The starting design was an 87-residue helical minibinder that sat with its third and fourth helices against a Streptomyces single-stranded DNA-binding protein, or possibly one domain of it. All structures and changes in binding described here were computed, and none was measured.

Target sequence: MNETLVTLVGNAATAVDFRETATGGMARFRFAVTPRRWDREKQLWADGRTSFYTVWSWRTLAANLAGSVSVGEPLVVHGRLKVREEEQAGQRRAFVDVEAVAVGHDLSRGTAAFRRAVRTEPVLTERPERNTDGDADLSRRDREGAAEMAAVS

Starting binder sequence: NKERKKMKKELKKLIKELKENSEAAKEMKKELKKFLKMLKKNATPREMKEYMQKVSLKVDGLDEEAQRRIYLYILKVMKYASEELAQ

On the binder's third helix, Gln53 lay against target Ala15 and Val71, Ser56 touched target Thr14 and hydrogen-bonded to the Ala15 backbone, and Leu57 covered target Ala15 and Asp17. In the following loop, binder Asp60 formed a salt bridge with target Arg28.

The fourth helix began with charged residues: binder Glu64 paired with target Arg93, while binder Arg68 lay along target Arg49 and Phe52 and hydrogen-bonded to the Thr50 backbone. Farther along, binder Tyr71, Leu72, Leu75 and Met78 covered a largely nonpolar stretch of the target that included Ala13, Phe52 and Val71. Each mutant was built on the best design so far, the incumbent, and compared with it.

The first mutation was glycine 61 to proline, in the binder's loop, where the glycine had no steady target contact. The complex was predicted to be tighter, and this mutant became the incumbent. Proline made no lasting contact either, but the pose shifted and binder Gln67 gained a hydrogen bond to target Arg93. Proline restricts the backbone, so it may have set the loop in a more favorable shape.

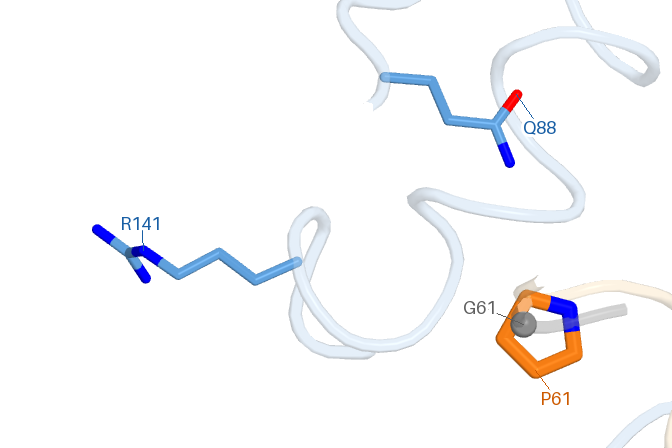
Glycine 61 to proline with target Gln88 and Arg141, showing the old side chain in gray, the new one in orange and target residues in blue. Each close-up shows one of several predicted models, with close polar atoms joined by dashes; the text goes by what most predictions agree on, which may be fewer bonds.

Lysine 8 to isoleucine changed a residue in the binder's first helix that had no regular contact with the target. The predicted verdict was an equivalent binder, and the incumbent stayed. Isoleucine also remained clear of the target, which probably explained the indifference.

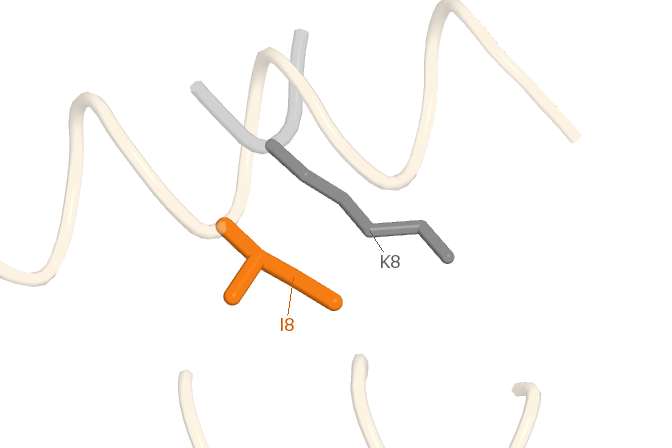
Lysine 8 to isoleucine, with no target residue near enough to draw.

The next mutant combined glutamate 64 to tyrosine with arginine 68 to tyrosine. The glutamate had paired with target Arg93, and the arginine had lain along target Arg49 while bonding to the Thr50 backbone. Modelled engagement fell sharply. Tyr64 hydrogen-bonded to target Arg49, and Tyr68 kept the backbone bond while touching target Arg49, Thr50 and Phe52. Binder Asp60 gained a salt bridge to target Arg30, but both Glu64's salt bridge and Gln67's hydrogen bond to target Arg93 were gone. Releasing Arg93 may have been costly, though the mutations' separate effects were unresolved.

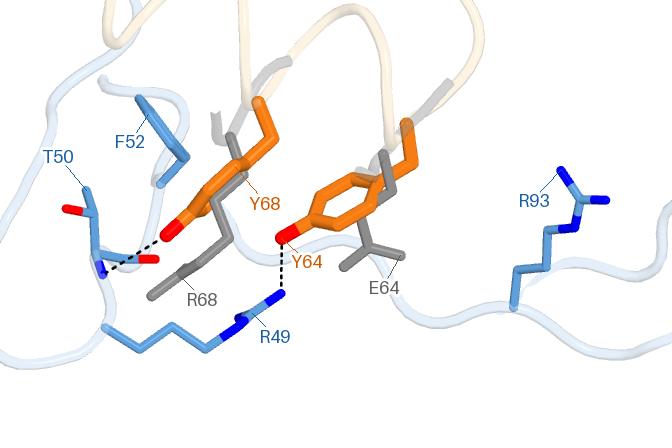
Glutamate 64 and arginine 68 to tyrosine, with target Arg49, Thr50, Phe52 and Arg93.

Serine 56 to aspartate came with leucine 75 to phenylalanine. The serine had touched target Thr14 and bonded to the Ala15 backbone, while the leucine grazed target Asn11, Ala12, Ala13, Ala32 and Gly72. With both introduced, the predicted complex was far weaker. The binder could not be placed reliably, so no new contacts could be read. A charge against the target backbone or a bulky ring among small residues could each have been responsible.

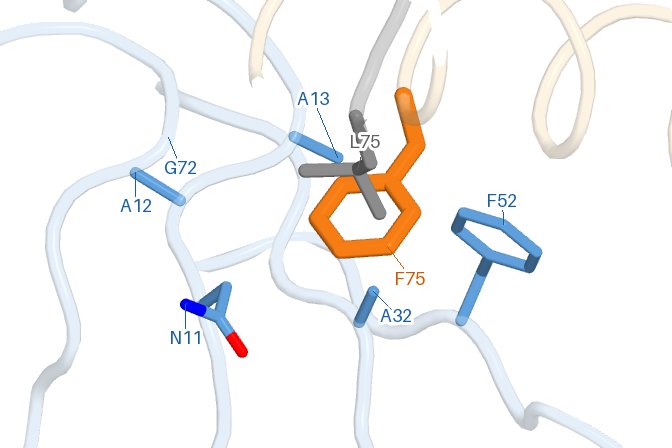
Leucine 75 to phenylalanine, with target Asn11, Ala12, Ala13, Ala32, Phe52 and Gly72.

Aspartate 60 to glutamate lengthened a loop residue that, in the incumbent, no longer held a steady target contact. This variant was predicted to be an equivalent binder and was not kept. Glu60 formed a salt bridge with target Arg28 but also approached target Asp142, so attraction and repulsion may have cancelled.

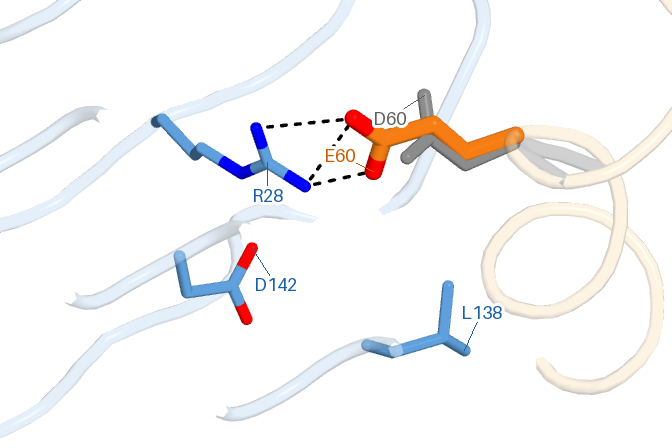
Aspartate 60 to glutamate, with the old binder laid onto the new pose beside target Arg28, Leu138 and Asp142.

Glutamine 53 to alanine was paired with arginine 68 to leucine. The glutamine had rested against target Ala15 and Val71, and the arginine had engaged target Arg49 and Thr50. Computed engagement was reduced. Ala53 only brushed its former partners, while Leu68 touched target Phe52 and could offer no side-chain hydrogen bond. Both positions gave up contacts, and either could have caused the decline.

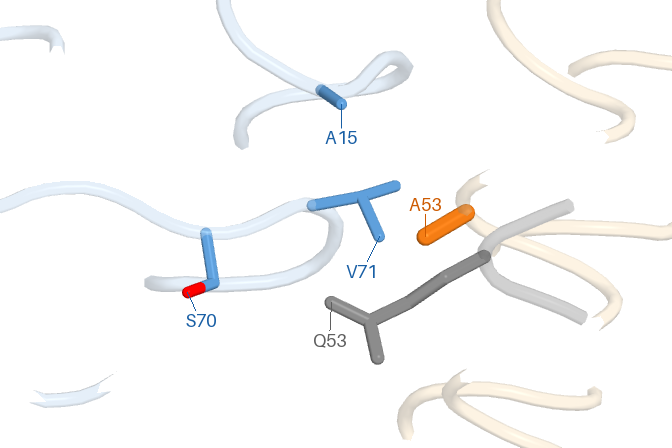
Glutamine 53 to alanine, with target Ala15, Ser70 and Val71.

Glutamine 67 to threonine altered the fourth-helix residue that hydrogen-bonded to target Arg93. The resulting complex was predicted to be much weaker. Threonine found no stable partner, and the pose shifted. Although still polar, it was probably too short to reach the arginine, and its branched side chain also suits a helix less well.

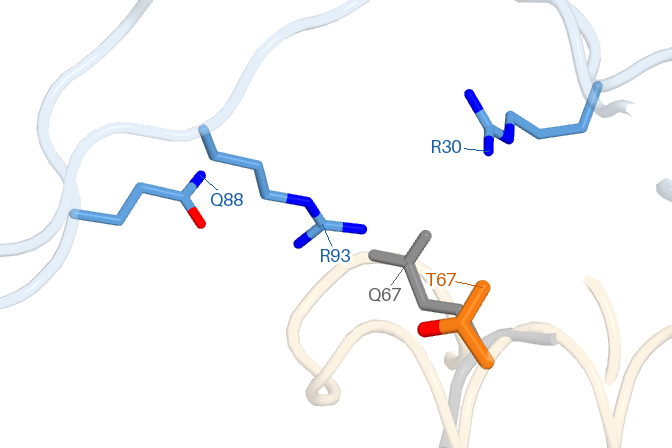
Glutamine 67 to threonine, with target Arg30, Gln88 and Arg93.

Arginine 68 to phenylalanine removed a positive charge from beside target Arg49, along with the group bonded to the Thr50 backbone. The prediction was an impaired binder. The ring lay against target Arg49 and Phe52 but made no hydrogen bond. That bond apparently mattered more than relief from the neighboring like charge.

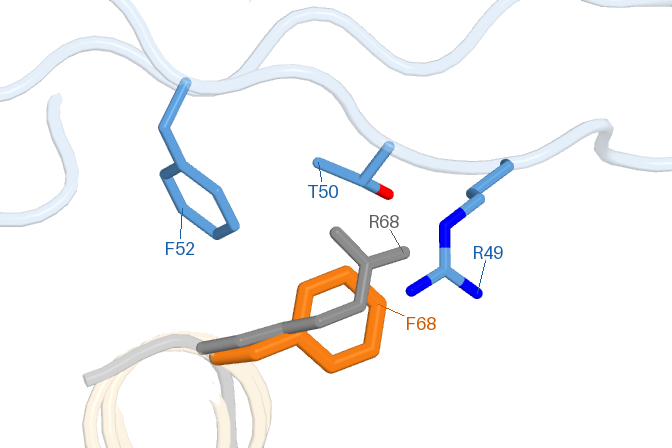
Arginine 68 to phenylalanine, with target Arg49, Thr50 and Phe52.

Tyrosine 71 to threonine replaced a fourth-helix residue spanning target Ala13, Thr14, Arg30 and Phe52. Predicted engagement dropped steeply. Threonine retained only Phe52, and binder Met78 lost touch with target Gly72. The short side chain most likely left this central patch unfilled.

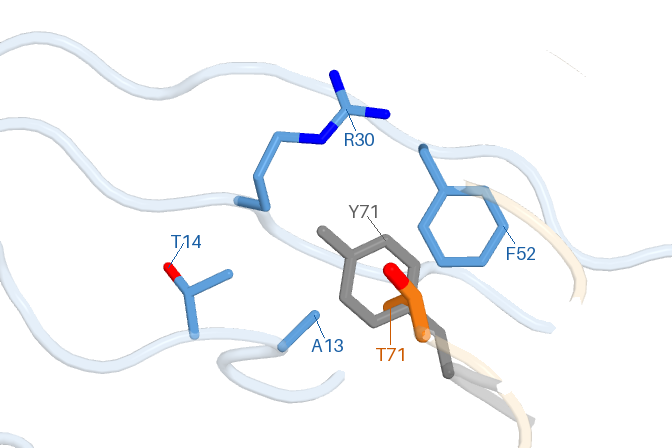
Tyrosine 71 to threonine, with target Ala13, Thr14, Arg30 and Phe52.

Arginine 68 to tyrosine was then made alone, at the residue contacting target Arg49 and the Thr50 backbone. The modelled complex was weaker. Tyrosine touched target Arg49, Thr50 and Phe52, but this time made no backbone bond, and binder Met78 again left target Gly72. Broader contact seemed a poor substitute for arginine's flexible reach. The loss was smaller than in the double tyrosine mutant, suggesting that the change at position 64 had added to that one.

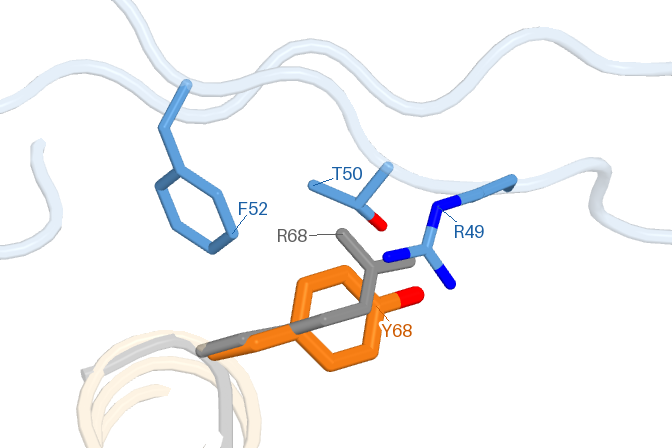
Arginine 68 to tyrosine, with target Arg49, Thr50 and Phe52.

Leucine 62 to phenylalanine enlarged a loop residue that only skimmed target Arg93. The computed verdict was an impaired binder. Phe62 spread over target Glu86, Glu87, Gln88, Gln91, Arg93 and Phe95, and its backbone bonded to Arg93. However, the pose moved, and binder Gln67 switched its hydrogen bond from target Arg93 to Arg30. The extra contact may have come at the expense of a better overall fit.

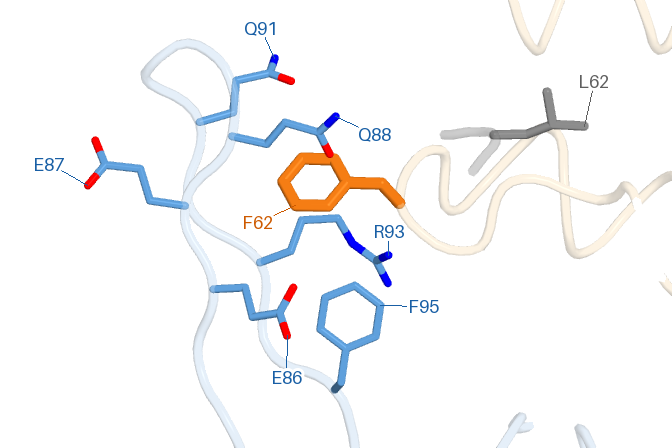
Leucine 62 to phenylalanine, with the old binder laid onto the new pose beside target Glu86, Glu87, Gln88, Gln91, Arg93 and Phe95.

Aspartate 63 to asparagine neutralized another loop residue on the fringe of target Arg93. Predicted engagement was comparable, and the incumbent remained. Asparagine made the same glancing contact, while binder Met78 slipped off target Gly72. Neither that contact nor the aspartate's charge appeared essential.

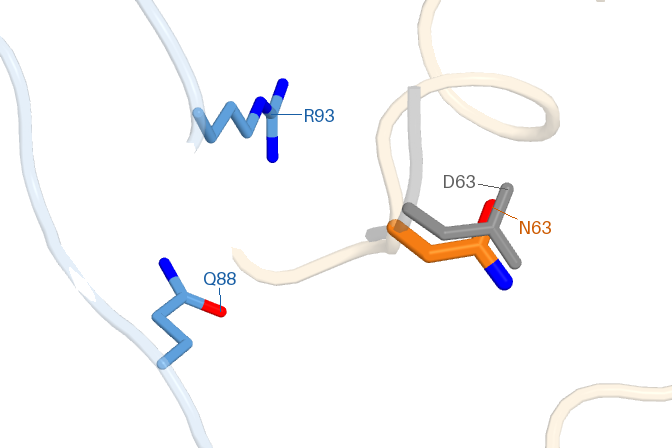
Aspartate 63 to asparagine, with target Gln88 and Arg93.

Proline 61 to arginine was combined with arginine 68 to isoleucine. The proline had no steady partner, whereas the arginine had contacted target Arg49 and Thr50. Together they gave a weaker predicted complex. Arg61 found no partner, and Ile68 touched only target Phe52. Loss of the loop's restraint, of the bond to the Thr50 backbone, or of both could have accounted for it.

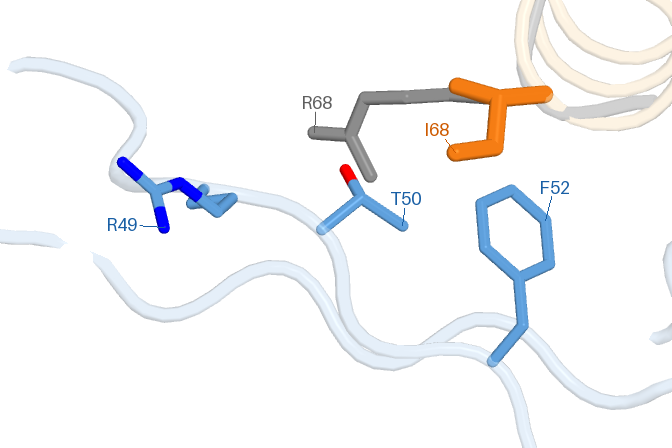
Arginine 68 to isoleucine, with target Arg49, Thr50 and Phe52.

Glutamate 64 to isoleucine changed the residue that lay against target Arg93 and formed a salt bridge with it. This variant was modelled as a poorer binder. Isoleucine still touched the arginine but could not pair with its charge, suggesting that the acid contributed more than surface contact.

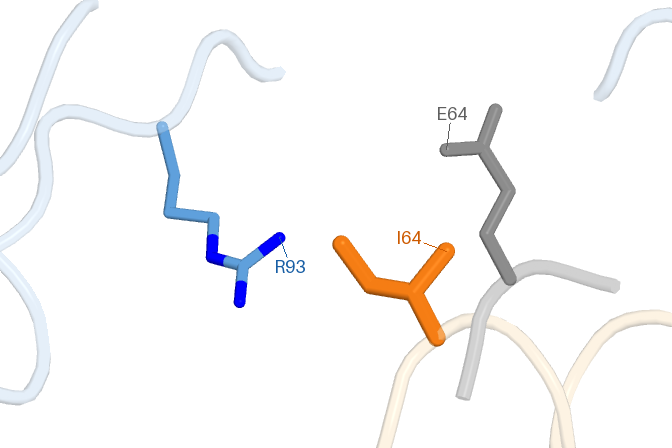
Glutamate 64 to isoleucine, with target Arg93.

Aspartate 63 to serine came with methionine 78 to alanine. The aspartate had grazed target Arg93, and the methionine had covered target Val71 and Gly72. Predicted engagement improved, and this mutant became the incumbent. Ser63 still grazed Arg93, and Ala78 kept only Val71. Meanwhile binder Gln53 gained contact with target Ser70 and a hydrogen bond to the Val71 backbone. The smaller residue at 78 may have let the neighboring helix settle closer, but neither mutation was tested alone.

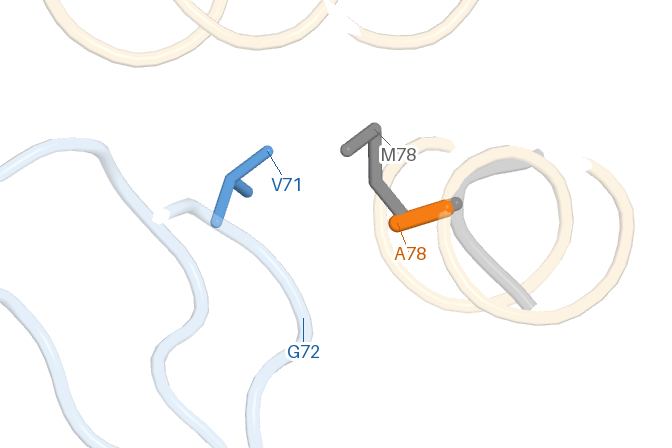
Methionine 78 to alanine, with target Val71 and Gly72.

Arginine 68 to serine was joined by alanine 78 to methionine, altering the binder's contacts with target Arg49 and Thr50 at one site and Val71 at the other. The complex was predicted to be far weaker. Ser68 scarcely reached target Phe52. Met78 regained target Gly72, but binder Gln53 lost its new contacts and binder Leu75 left target Ala13. This fitted the idea that bulk at 78 hindered close approach, although losing the arginine confounded the comparison.

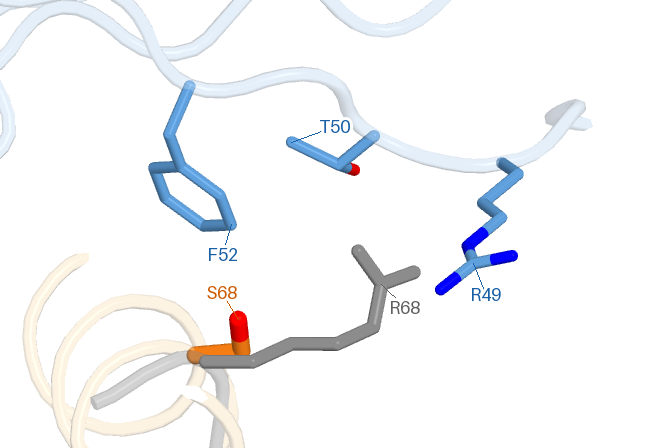
Arginine 68 to serine, with target Arg49, Thr50 and Phe52.

Tyrosine 71 to methionine changed the side chain covering target Ala13, Thr14, Arg30 and Phe52. The predicted verdict was an equivalent binder, so tyrosine stayed. Methionine covered the same residues. Binder Asp60 and Gln67 gained a salt bridge and a hydrogen bond, respectively, to target Arg30, while binder Leu62 lost its backbone bond to target Gln88. Taken with the threonine mutant, this suggested that the site needed reach and nonpolar bulk more than an aromatic ring.

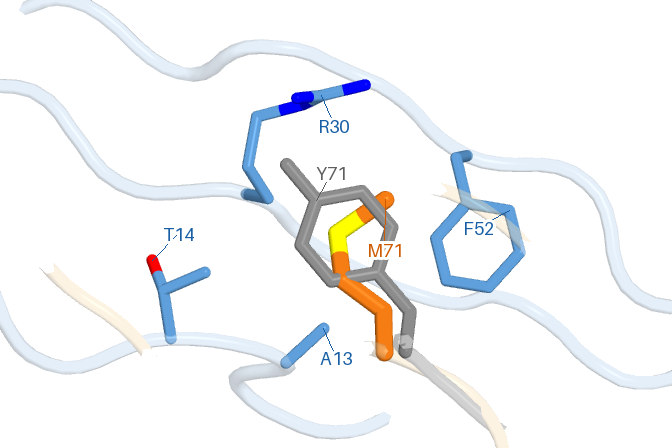
Tyrosine 71 to methionine, with target Ala13, Thr14, Arg30 and Phe52.

Lysine 49 to glutamate and glutamine 53 to valine both fell in the binder's third helix. The lysine had skirted target Ser70, Val71 and Glu73, while the glutamine touched target Ala15, Ser70 and Val71 and bonded to the Val71 backbone. Computed engagement was greatly reduced. Glu49 had no steady contact, Val53 kept only Ala15, and binder Leu62 lost its bond to target Gln88. Valine could not replace the glutamine's hydrogen bond, and an acid near target Glu73 may have been repelled, but their shares of the loss were unknown.

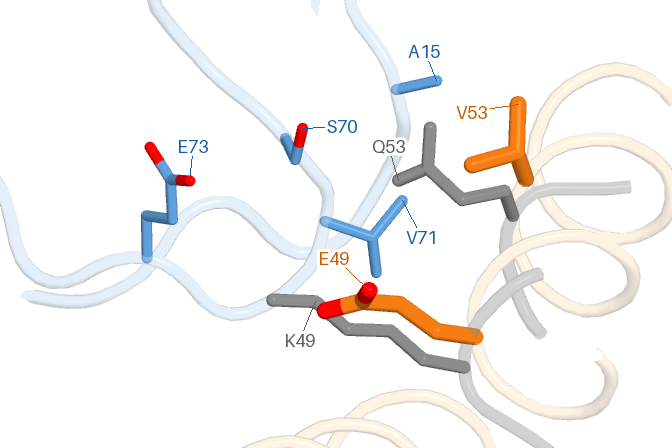
Lysine 49 to glutamate and glutamine 53 to valine, with target Ala15, Ser70, Val71 and Glu73.

Leucine 75 to isoleucine reshaped the binder side chain resting on target Ala13. The predicted complex was essentially no different, and leucine was retained. Isoleucine kept that contact, so a similar aliphatic volume seemed sufficient.

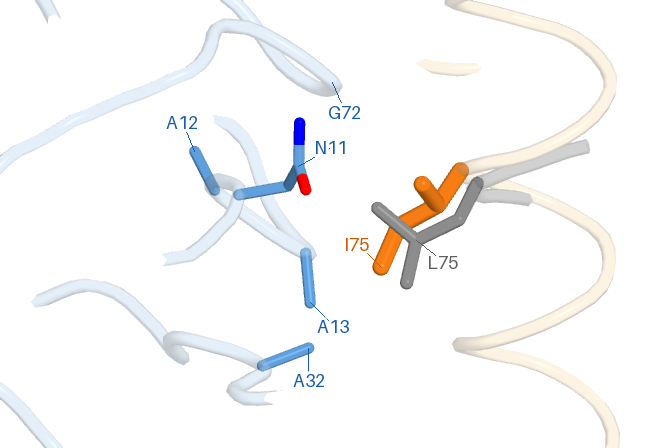
Leucine 75 to isoleucine, with target Asn11, Ala12, Ala13, Ala32 and Gly72.

The best design overall carried glycine 61 to proline, aspartate 63 to serine and methionine 78 to alanine. It was predicted to bind far better than the starting design, with a confidently modelled interface.

Final binder sequence: NKERKKMKKELKKLIKELKENSEAAKEMKKELKKFLKMLKKNATPREMKEYMQKVSLKVDPLSEEAQRRIYLYILKVAKYASEELAQ

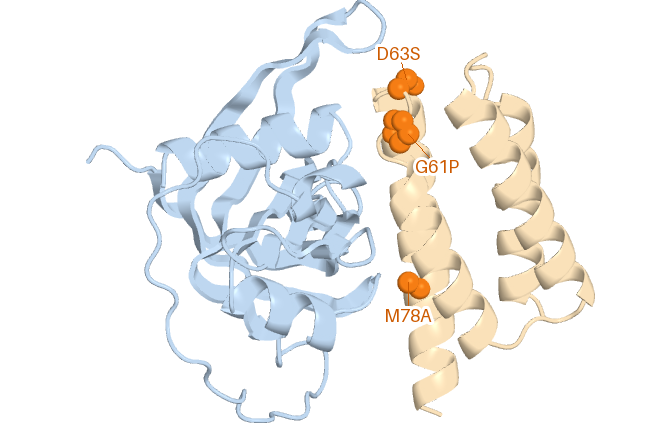
The final complex, with the target in pale blue, the binder in pale orange and side chains that differed from the start as orange spheres.

Against this target, the predictions favored a nonpolar center bordered by long polar side chains. Binder position 71 needed enough reach to span target Ala13, Thr14, Arg30 and Phe52, which tyrosine or methionine supplied, and position 75 accepted leucine or isoleucine. Binder Leu57 and Leu72 completed the surface but were never varied.

Around that center, the predictions favored binder Gln67 and Glu64 facing target Arg93, although the final model showed Glu64 in contact without its earlier salt bridge. They also favored binder Arg68 bonding to the target's Thr50 backbone, despite the like charge nearby. Binder Gln53 and Ser56 bonded to the target backbone at Val71 and Ala15, though both were changed only alongside other mutations. Proline was preferred at 61, and serine at 63 together with alanine at 78.

The changes to avoid, on these predictions, were short side chains at 67 or 71, replacement of Arg68, a hydrophobic residue in place of Glu64, and phenylalanine at 62. Aspartate at 56 with phenylalanine at 75, and glutamate at 49 with valine at 53, were disfavored as pairs. Added contact did not make up for disturbing the polar interactions that appeared to hold the binder in place.